A tryptophan on a loop, close to a cluster of arginines and histidines, is the most distinctive residue of this site on a histidine phosphatase family protein from Bacteroidota. The binder is a helical minibinder of 86 residues. Every structure and binding effect described here is computed, not measured.

Target sequence: MKKLYLIRHAKSSWDDPSLDDFDRPLNGRGKRDAPFMAELLAARKFGPDALVSSPAKRAITTARHFADAFGVERSSIIQERGIYEASAGELLDIINDFTDDWQTVLFFGHNPAFTMLANLFTTSYIGNIPTCGIVGIELSVGRWRELERGGGRVVEFHFPKQHFPG

Starting binder sequence: MEELLEKMKEQLEKIGGKAEEFLEEEFEEVVEAYEEGDDDDTLDAIDSLMDEISEIEIQKNHLDFDKEAFEEFKELAFEFRRKLKQ

This is the structural model for those sequences.
Amino acid sequence: MKKLYLIRHAKSSWDDPSLDDFDRPLNGRGKRDAPFMAELLAARKFGPDALVSSPAKRAITTARHFADAFGVERSSIIQERGIYEASAGELLDIINDFTDDWQTVLFFGHNPAFTMLANLFTTSYIGNIPTCGIVGIELSVGRWRELERGGGRVVEFHFPKQHFPG
Amino acid sequence: MEELLEKMKEQLEKIGGKAEEFLEEEFEEVVEAYEEGDDDDTLDAIDSLMDEISEIEIQKNHLDFDKEAFEEFKELAFEFRRKLKQ
Repeated sequence: MKKLYLIRHAKSSWDDPSLDDFDRPLNGRGKRDAPFMAELLAARKFGPDALVSSPAKRAITTARHFADAFGVERSSIIQERGIYEASAGELLDIINDFTDDWQTVLFFGHNPAFTMLANLFTTSYIGNIPTCGIVGIELSVGRWRELERGGGRVVEFHFPKQHFPG
Repeated sequence: MEELLEKMKEQLEKIGGKAEEFLEEEFEEVVEAYEEGDDDDTLDAIDSLMDEISEIEIQKNHLDFDKEAFEEFKELAFEFRRKLKQ
């Protein structure tokens, strides 16, 4: 069974307003949350076949923490620029092009498209995926290219505030 | 500071669509944190709102919302953060 994890980048910094959006780094909270959430997912004892990430600094930095937690080389992360400004439909097109040799993929990107994409696969409306939030989707279709609305089911949703109240 | 929050609410109500939905949730957290008087919580909340603003902006060609109201909301949010850090 194919499985897709949507992972929104961890919280970013607004301390330097002169930076281009593409180049904004994680803030202190994001640097705490990314390794914590990565270890939480890695404790599920599976091996992802691919990590696919937006190249925006906040997204690729988050993805690198997940690579570390899963024991995967950071250099193996596939950077897909098309994620950075994608609509939910364009994200689905990217996913449809994944090789069927991959059974489990970690996919790192941005709202609102990630929240809108997740809602294609759930009847329990998700209002927002918080920064460093993780949505796990089990595919009900056998091939990535067959994935469309209703072709998968959200089976888990985790985010940092569940573990750090206040 | 309270006048900035009032102006932000006025613009938020004009934005519309999914953009307004995403921004409203984060804006409410800013208001709640500010009213409780904790500067660190308020800074955390405004940073979350600004993350949402930036992500709506990079996808603006895919979302239907009032662009003028959005730009004013964004400018007010940056001004609020700037004053909070003074």

The tryptophan is target Trp14, and the cluster includes target Arg8, His9, Arg58 and His110. Binder helix 3 runs past both, with helices 2 and 4 alongside. Each mutant is made from, and compared with, the parent sequence, meaning the best design so far. Mutations are always in the binder.

Problem: Is the design predicted to bind worse than the parent sequence after Glu21→Asp + Glu52→Lys?

Solution: Yes, it is predicted to bind worse. On binder helix 2, the shorter Asp21 loses a hydrogen bond to target Tyr125. On helix 3, Lys52 trades a salt bridge with target Arg8 for a hydrogen bond to target Asn128. Reversing a charge beside an arginine is probably costly, though either mutation could contribute.

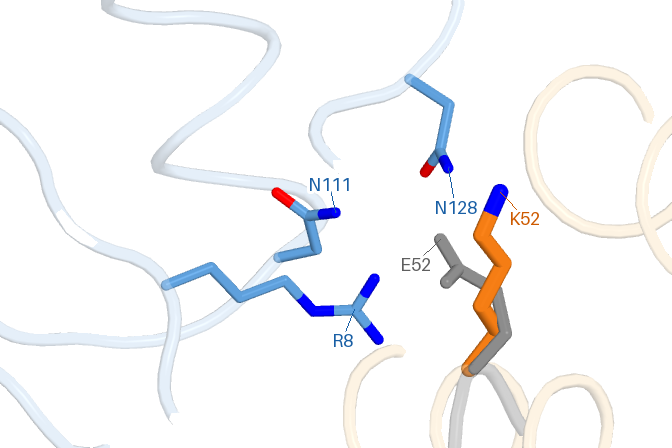
Glu52→Lys near target Arg8, Asn111 and Asn128, with the old side chain gray, the new one orange and target residues blue. Here and below, any dashes link polar atoms that lie close in one sampled model; the text counts only contacts that most of the models share.

Problem: What consequence does Glu52→Ser + Glu55→Thr have for predicted binding?

Solution: Predicted binding becomes weaker. Binder Ser52 keeps only a hydrogen bond to target Arg8. Also on helix 3, Thr55 rests against target Asn111 and Pro112 but gives up the glutamate's salt bridges to target Arg8 and Arg58 and its contacts with both histidines. Short neutral side chains seem a poor match for this basic cluster.

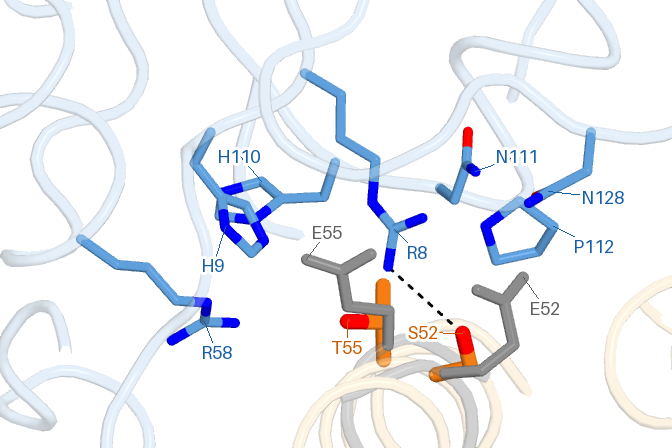
Glu55→Thr and Glu52→Ser among target Arg8, His9, Arg58 and His110.

Problem: Is the Asp41→Asn + Asp47→Glu mutant expected to bind less well than the parent sequence?

Solution: No, it is expected to bind better, and it becomes the parent sequence. On binder helix 3, Asn41 grazes target Gly166, where the aspartate had no lasting partner. Binder Glu47 still lies against target Trp14 and now approaches the like charge of target Asp15. These contacts do not readily explain the gain.

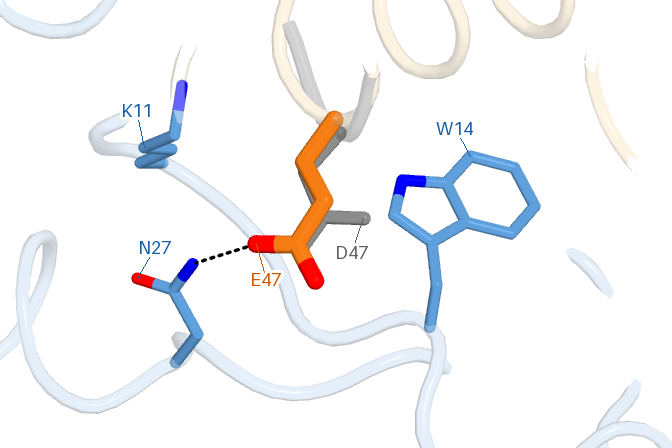
Asp47→Glu beside target Lys11, Trp14 and Asn27.

Problem: Can you tell whether the Lys18→Pro + Phe78→His mutant is modelled to bind more tightly or more loosely?

Solution: Neither; modelled binding is about the same, and the parent sequence stays. On binder helix 2, Pro18 meets target Met116 in place of the lysine's faint contact with target Tyr125. On helix 4, His78 lies against target Trp14 as phenylalanine does, suggesting that another flat ring can serve.

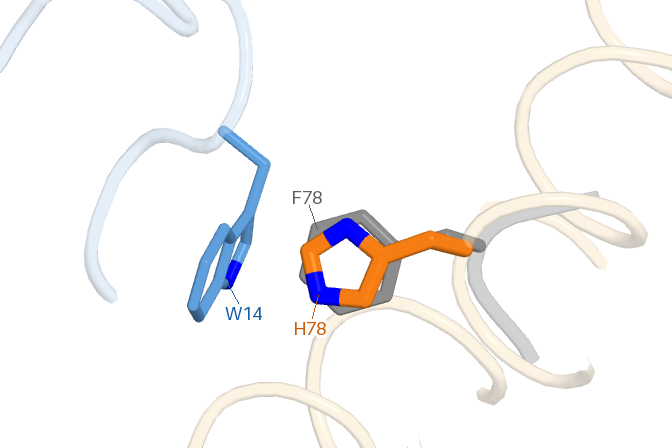
Phe78→His beside target Trp14.

Problem: What verdict would you give Ile56→Arg + Ile58→Leu + His62→Val?

Solution: Unfavourable; predicted binding goes down. On binder helix 3, Arg56 makes fuller contact with target Pro112, while Leu58 keeps target Tyr84 but exchanges His110 for Glu85. In the following binder loop, Val62 loses the histidine's hydrogen bonds to target Glu90 and the Glu85 backbone. Binder Phe22 also leaves target Pro112 and Thr115, so the cost may be spread out.

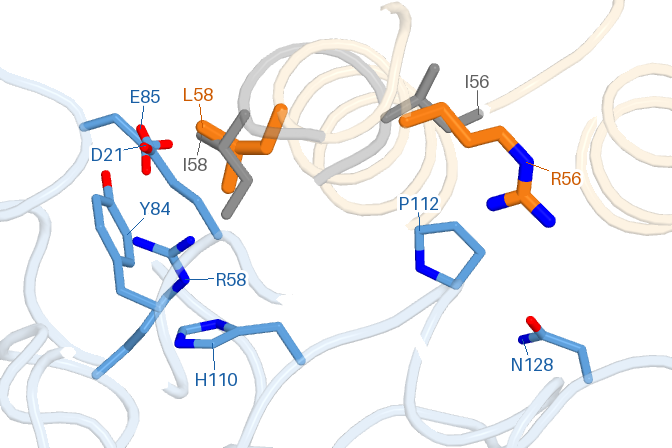
Ile58→Leu and Ile56→Arg near target Tyr84, Glu85, His110 and Pro112.

Problem: Is the design predicted to bind worse after Glu55→Leu + Leu63→Ile + Phe78→Tyr?

Solution: Yes, the prediction is far worse. Binder Leu55 retains only target His110, losing the salt bridge to target Arg8 and hydrogen bonds to His9 and the Asn111 backbone. Binder Ile63 loses light contacts with target Pro112 and Met116, and binder Tyr78 scarcely reaches target Trp14. A hydrocarbon replacing an acid amid polar groups is the likeliest culprit.

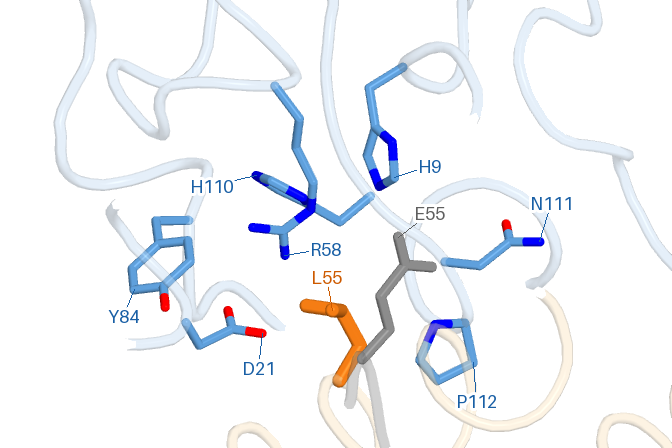
Glu55→Leu among target His9, Arg58, His110 and Asn111.

Problem: What does Asn41→Ser + Glu52→Ser + Glu55→Leu do to computed binding?

Solution: Computed binding weakens. Binder Ser41 no longer brushes target Gly166, and binder Ser52 and Leu55 both forfeit salt bridges to target Arg8. Removing these acids again appears costly, although the contacts do not show why the drop is smaller than in the previous mutant.

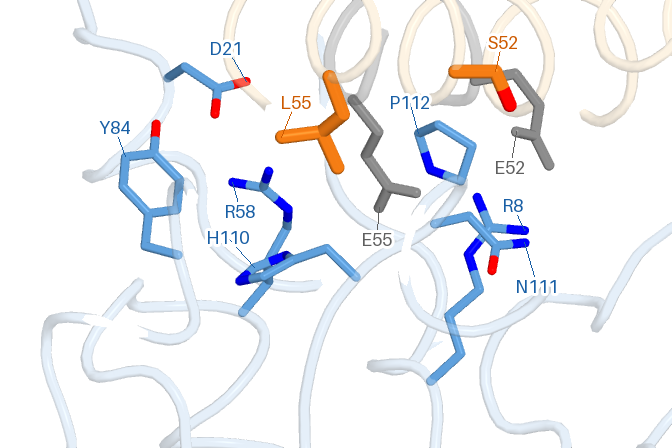
Glu55→Leu and Glu52→Ser near target Arg8, Arg58, His110 and Asn111.

Problem: Is the Asp44→Asn + Arg81→Val mutant expected to bind less well than the parent sequence?

Solution: Yes, less well in the prediction. On binder helix 3, Asn44 still touches target Lys11 and Arg29 but cannot form salt bridges with them. On helix 4, Val81 loses both the arginine's packing against target Trp14 and its salt bridge to target Asp15. This mutant cannot separate the two effects.

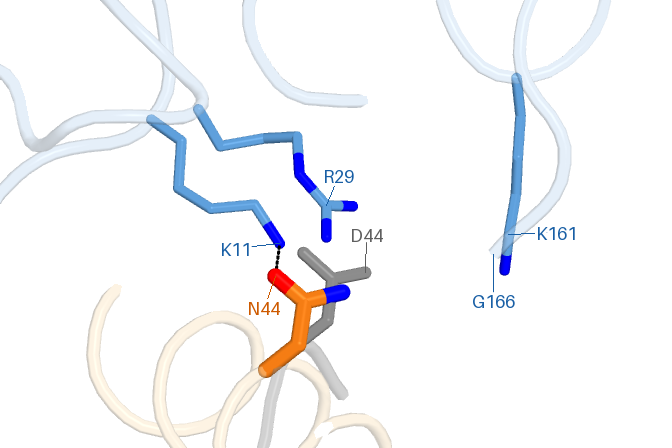
Asp44→Asn near target Lys11 and Arg29.

Problem: Would you expect the Ser48→Ala + Arg81→Ile mutant to bind more tightly or more loosely?

Solution: More loosely, as modelled. On binder helix 3, Ala48 lacks the hydroxyl that bonds to target Lys11. Binder Ile81, like valine, holds neither target Trp14 nor Asp15. The two mutants together suggest that arginine's length and charge are useful at position 81, though neither changes it alone.

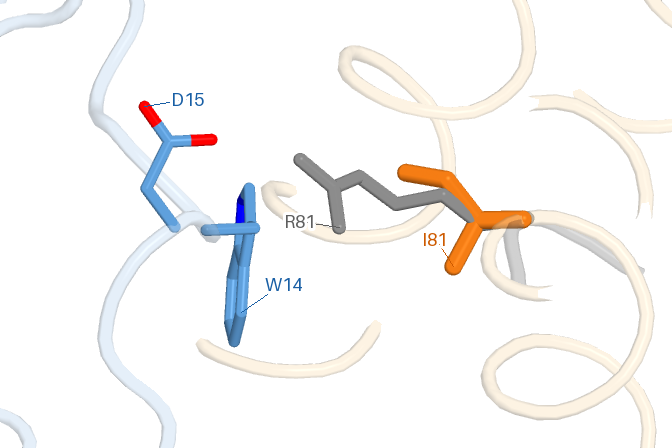
Arg81→Ile with target Trp14 and Asp15.

Problem: What is your verdict on Asp44→Ser + Asp51→Thr + Phe70→Met?

Solution: Favourable; predicted binding goes up, and all three mutations join the parent sequence. Binder Ser44 replaces salt bridges with a hydrogen bond to target Lys11 and packing against target Arg29. Midway along helix 3, Thr51 keeps hydrogen bonds to target Ser12 and Trp14 but loses the salt bridge to target Arg24. Position 70, on helix 4, has no stable target contact before or after.

New hydrogen bonds, including binder Asn41 to target Arg29 and binder Glu47 to target Trp14, may compensate, but no single mutation can take the credit. Since position 44 can do without its charge here, the earlier Asp44→Asn + Arg81→Val result points more toward the lost arginine.

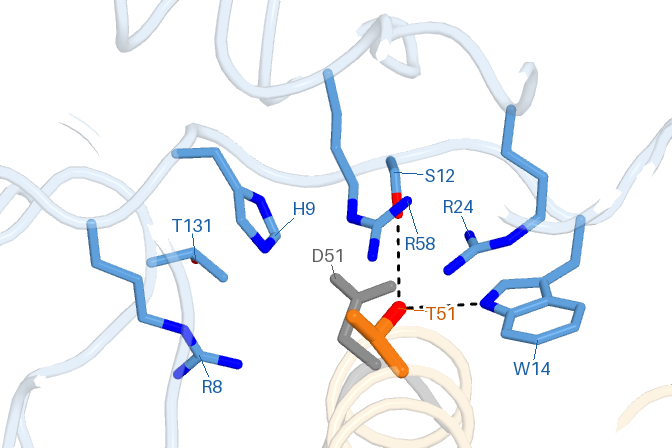
Asp51→Thr among target His9, Ser12, Trp14 and Arg24.

Problem: Is the design predicted to bind worse than this new parent sequence after Glu47→Arg + Met50→Phe + Glu52→Arg?

Solution: Yes, it is predicted to bind far worse, and no reliable bound structure emerges. In the parent sequence, Glu47 and Met50 lie against target Trp14, and Glu52 pairs with target Arg8. Two new arginines plausibly repel this basic surface, and the phenylalanine may crowd the tryptophan.

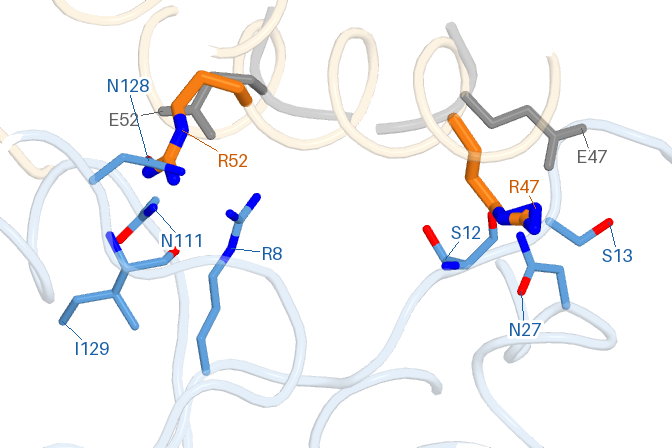
Glu47→Arg and Glu52→Arg, overlaid on the parent sequence's pose, near target Arg8, Ser12, Asn27 and Asn128.

Problem: What consequence does Thr51→Leu + Ile58→Ser + Phe78→Tyr have for modelled binding?

Solution: Modelled binding becomes much weaker. Binder Leu51 presses against target His9 and Arg58 instead of hydrogen bonding to Ser12 and Trp14. The small binder Ser58 loses target Asp21 and Tyr84, and binder Tyr78 again only skims target Trp14. Lost polar bonds and lost packing may both matter.

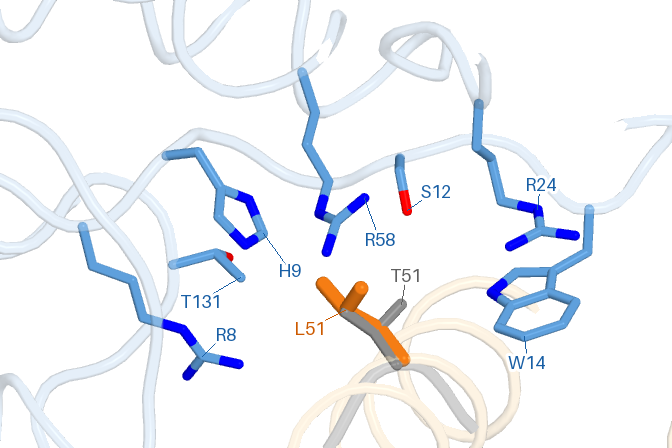
Thr51→Leu among target His9, Ser12, Trp14 and Arg58.

Problem: Is the Asp40→Lys + Glu52→Arg mutant expected to bind less well than the parent sequence?

Solution: Yes, it is expected to bind far less well, and its placement on the target is uncertain. Both mutations reverse the charge of a helix 3 acid near an arginine: binder Asp40 brushes target Arg29, and binder Glu52 pairs with target Arg8. Repulsion is a reasonable inference.

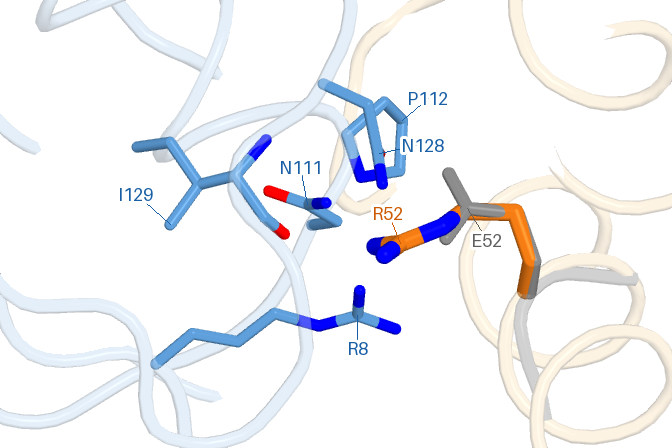
Glu52→Arg, overlaid on the parent sequence's pose, near target Arg8, Asn111 and Asn128.

Problem: Can you tell whether the Glu25→Gln + Glu47→Lys + His62→Ala mutant is modelled to bind more tightly or more loosely?

Solution: Much more loosely in the prediction, which yields no trustworthy complex. In the parent sequence, Glu25 on helix 2 touches target Gly127, His62 now has no lasting partner, and Glu47 hydrogen bonds to target Trp14 and Asn27. Lysine might seem suited to nearby target Asp15, yet both mutants with a positive residue at 47 fare badly, perhaps because the wider site is basic.

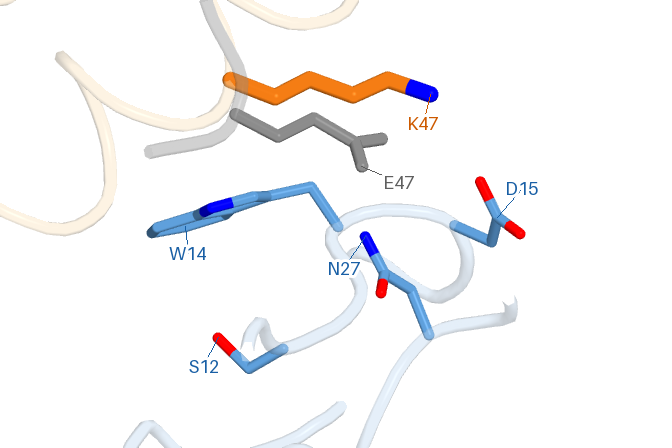
Glu47→Lys near target Ser12, Trp14, Asp15 and Asn27.

Problem: What verdict would you give Lys60→Arg + His62→Gly?

Solution: Neutral; predicted binding is about flat, and the parent sequence stays. In the binder loop, Arg60 keeps its backbone hydrogen bond to target Glu85 and adds salt bridges to target Glu85 and Glu90, while position 62 remains unengaged. Salt bridges compete with solvation by water, which may explain why these bring no clear gain.

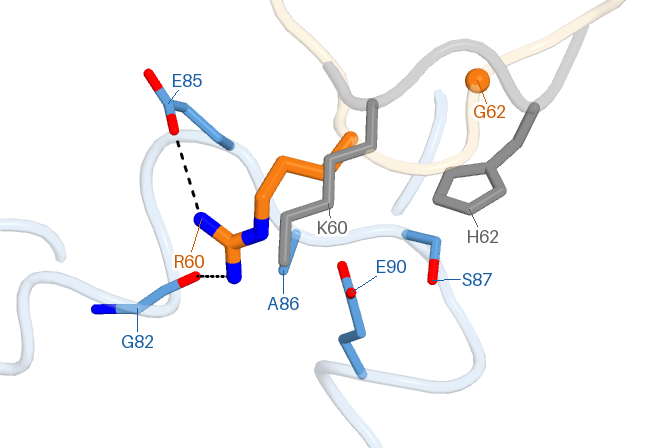
Lys60→Arg and His62→Gly near target Glu85, Ser87 and Glu90.

Problem: Is the design predicted to bind worse after Asn41→Asp + Gln59→Arg?

Solution: Yes, the prediction is far worse, with no dependable binding geometry. Binder Asn41 hydrogen bonds to target Arg29 and the Pro165 backbone, while Gln59 in the binder loop bonds to the backbone of target Asn111 and Ala113. Since the starting design accommodates Asp41, suspicion falls on Arg59, whose bulk and charge may not fit there.

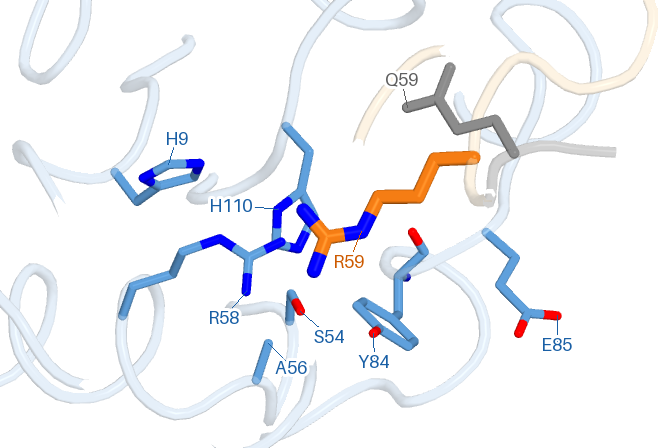
Gln59→Arg, overlaid on the parent sequence's pose, near target Arg58, Tyr84, Glu85 and His110.

Problem: What does Glu47→Arg + Glu55→Ser + Arg81→Lys do to computed binding?

Solution: Computed binding weakens sharply, and the binder cannot be placed with confidence. The mutant removes binder Glu55, which bridges target Arg8 and Arg58, and alters two binder residues that lie against target Trp14. Lys81 at least conserves its charge, so the two lost acids are the likelier causes.

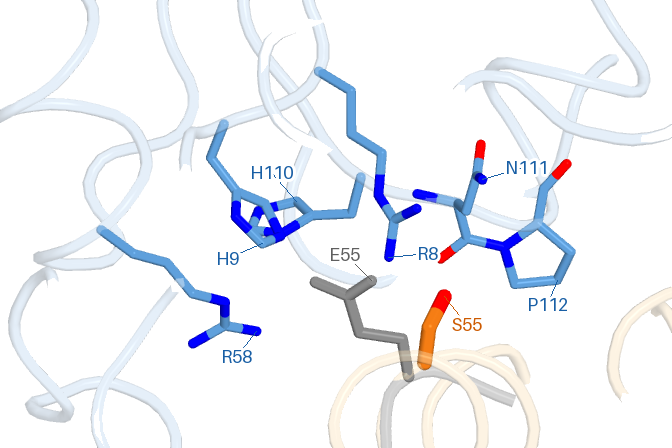
Glu55→Ser, overlaid on the parent sequence's pose, among target Arg8, His9, Arg58 and His110.

Problem: Is the Thr51→Ser + Lys85→Tyr mutant expected to bind less well than the parent sequence?

Solution: Yes, it is expected to bind far less well, and no convincing complex appears. Binder Ser51 keeps a hydroxyl for target Ser12 and Trp14 but lacks threonine's methyl group. On helix 4, Tyr85 cannot replace the lysine's salt bridge to target Asp15. These changes do not clearly account for so large a drop.

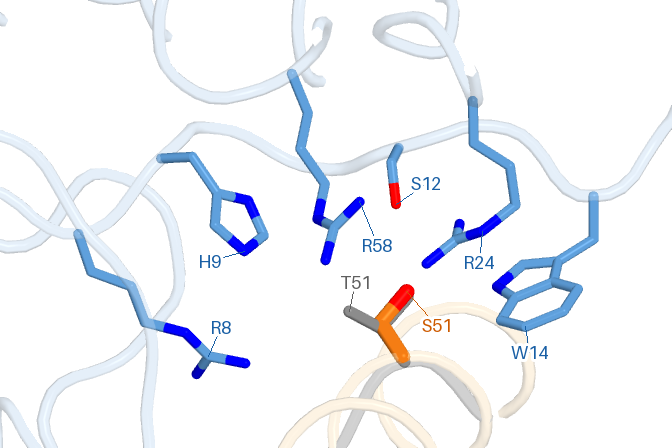
Thr51→Ser, overlaid on the parent sequence's pose, near target Ser12, Trp14 and Arg24.

The best design overall carries Asp41→Asn + Asp44→Ser + Asp47→Glu + Asp51→Thr + Phe70→Met. It is predicted to bind better than the starting design, and its interface is modelled with confidence.

Final binder sequence: MEELLEKMKEQLEKIGGKAEEFLEEEFEEVVEAYEEGDDDNTLSAIESLMTEISEIEIQKNHLDFDKEAMEEFKELAFEFRRKLKQ

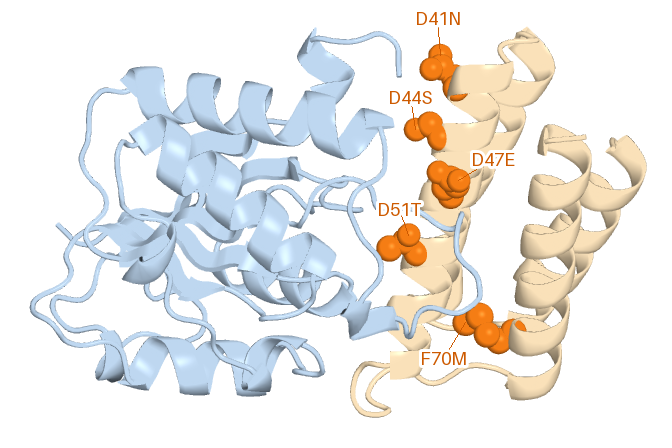
The whole final complex, with the target pale blue, the binder pale orange and side chains that differ from the start as orange spheres.

Every mutant combines mutations, so the preferences of individual positions remain inferences. The predictions favour glutamates at binder positions 52 and 55, both paired with target Arg8 and the latter also reaching target Arg58, His9 and His110. Around target Trp14 they favour binder Glu47, Met50, a hydrogen-bonding Thr51 and phenylalanine or histidine at 78, with binder Arg81 and Lys85 pairing with target Asp15. Neutral polar side chains at binder positions 41, 44 and 48 suit target Lys11 and Arg29. Toward the other end of helix 3, binder Ile58 supplies packing and Gln59 bonds to the target backbone.

The predictions disfavour positive charge at binder positions 47, 52 and 59, neutral replacements for Glu52 or Glu55, leucine or serine at 51, tyrosine at 78 and branched hydrophobic residues at 81. What they favour overall is a binder that brings acids to the basic cluster, packs around the tryptophan and directs its own positive charges toward target Asp15.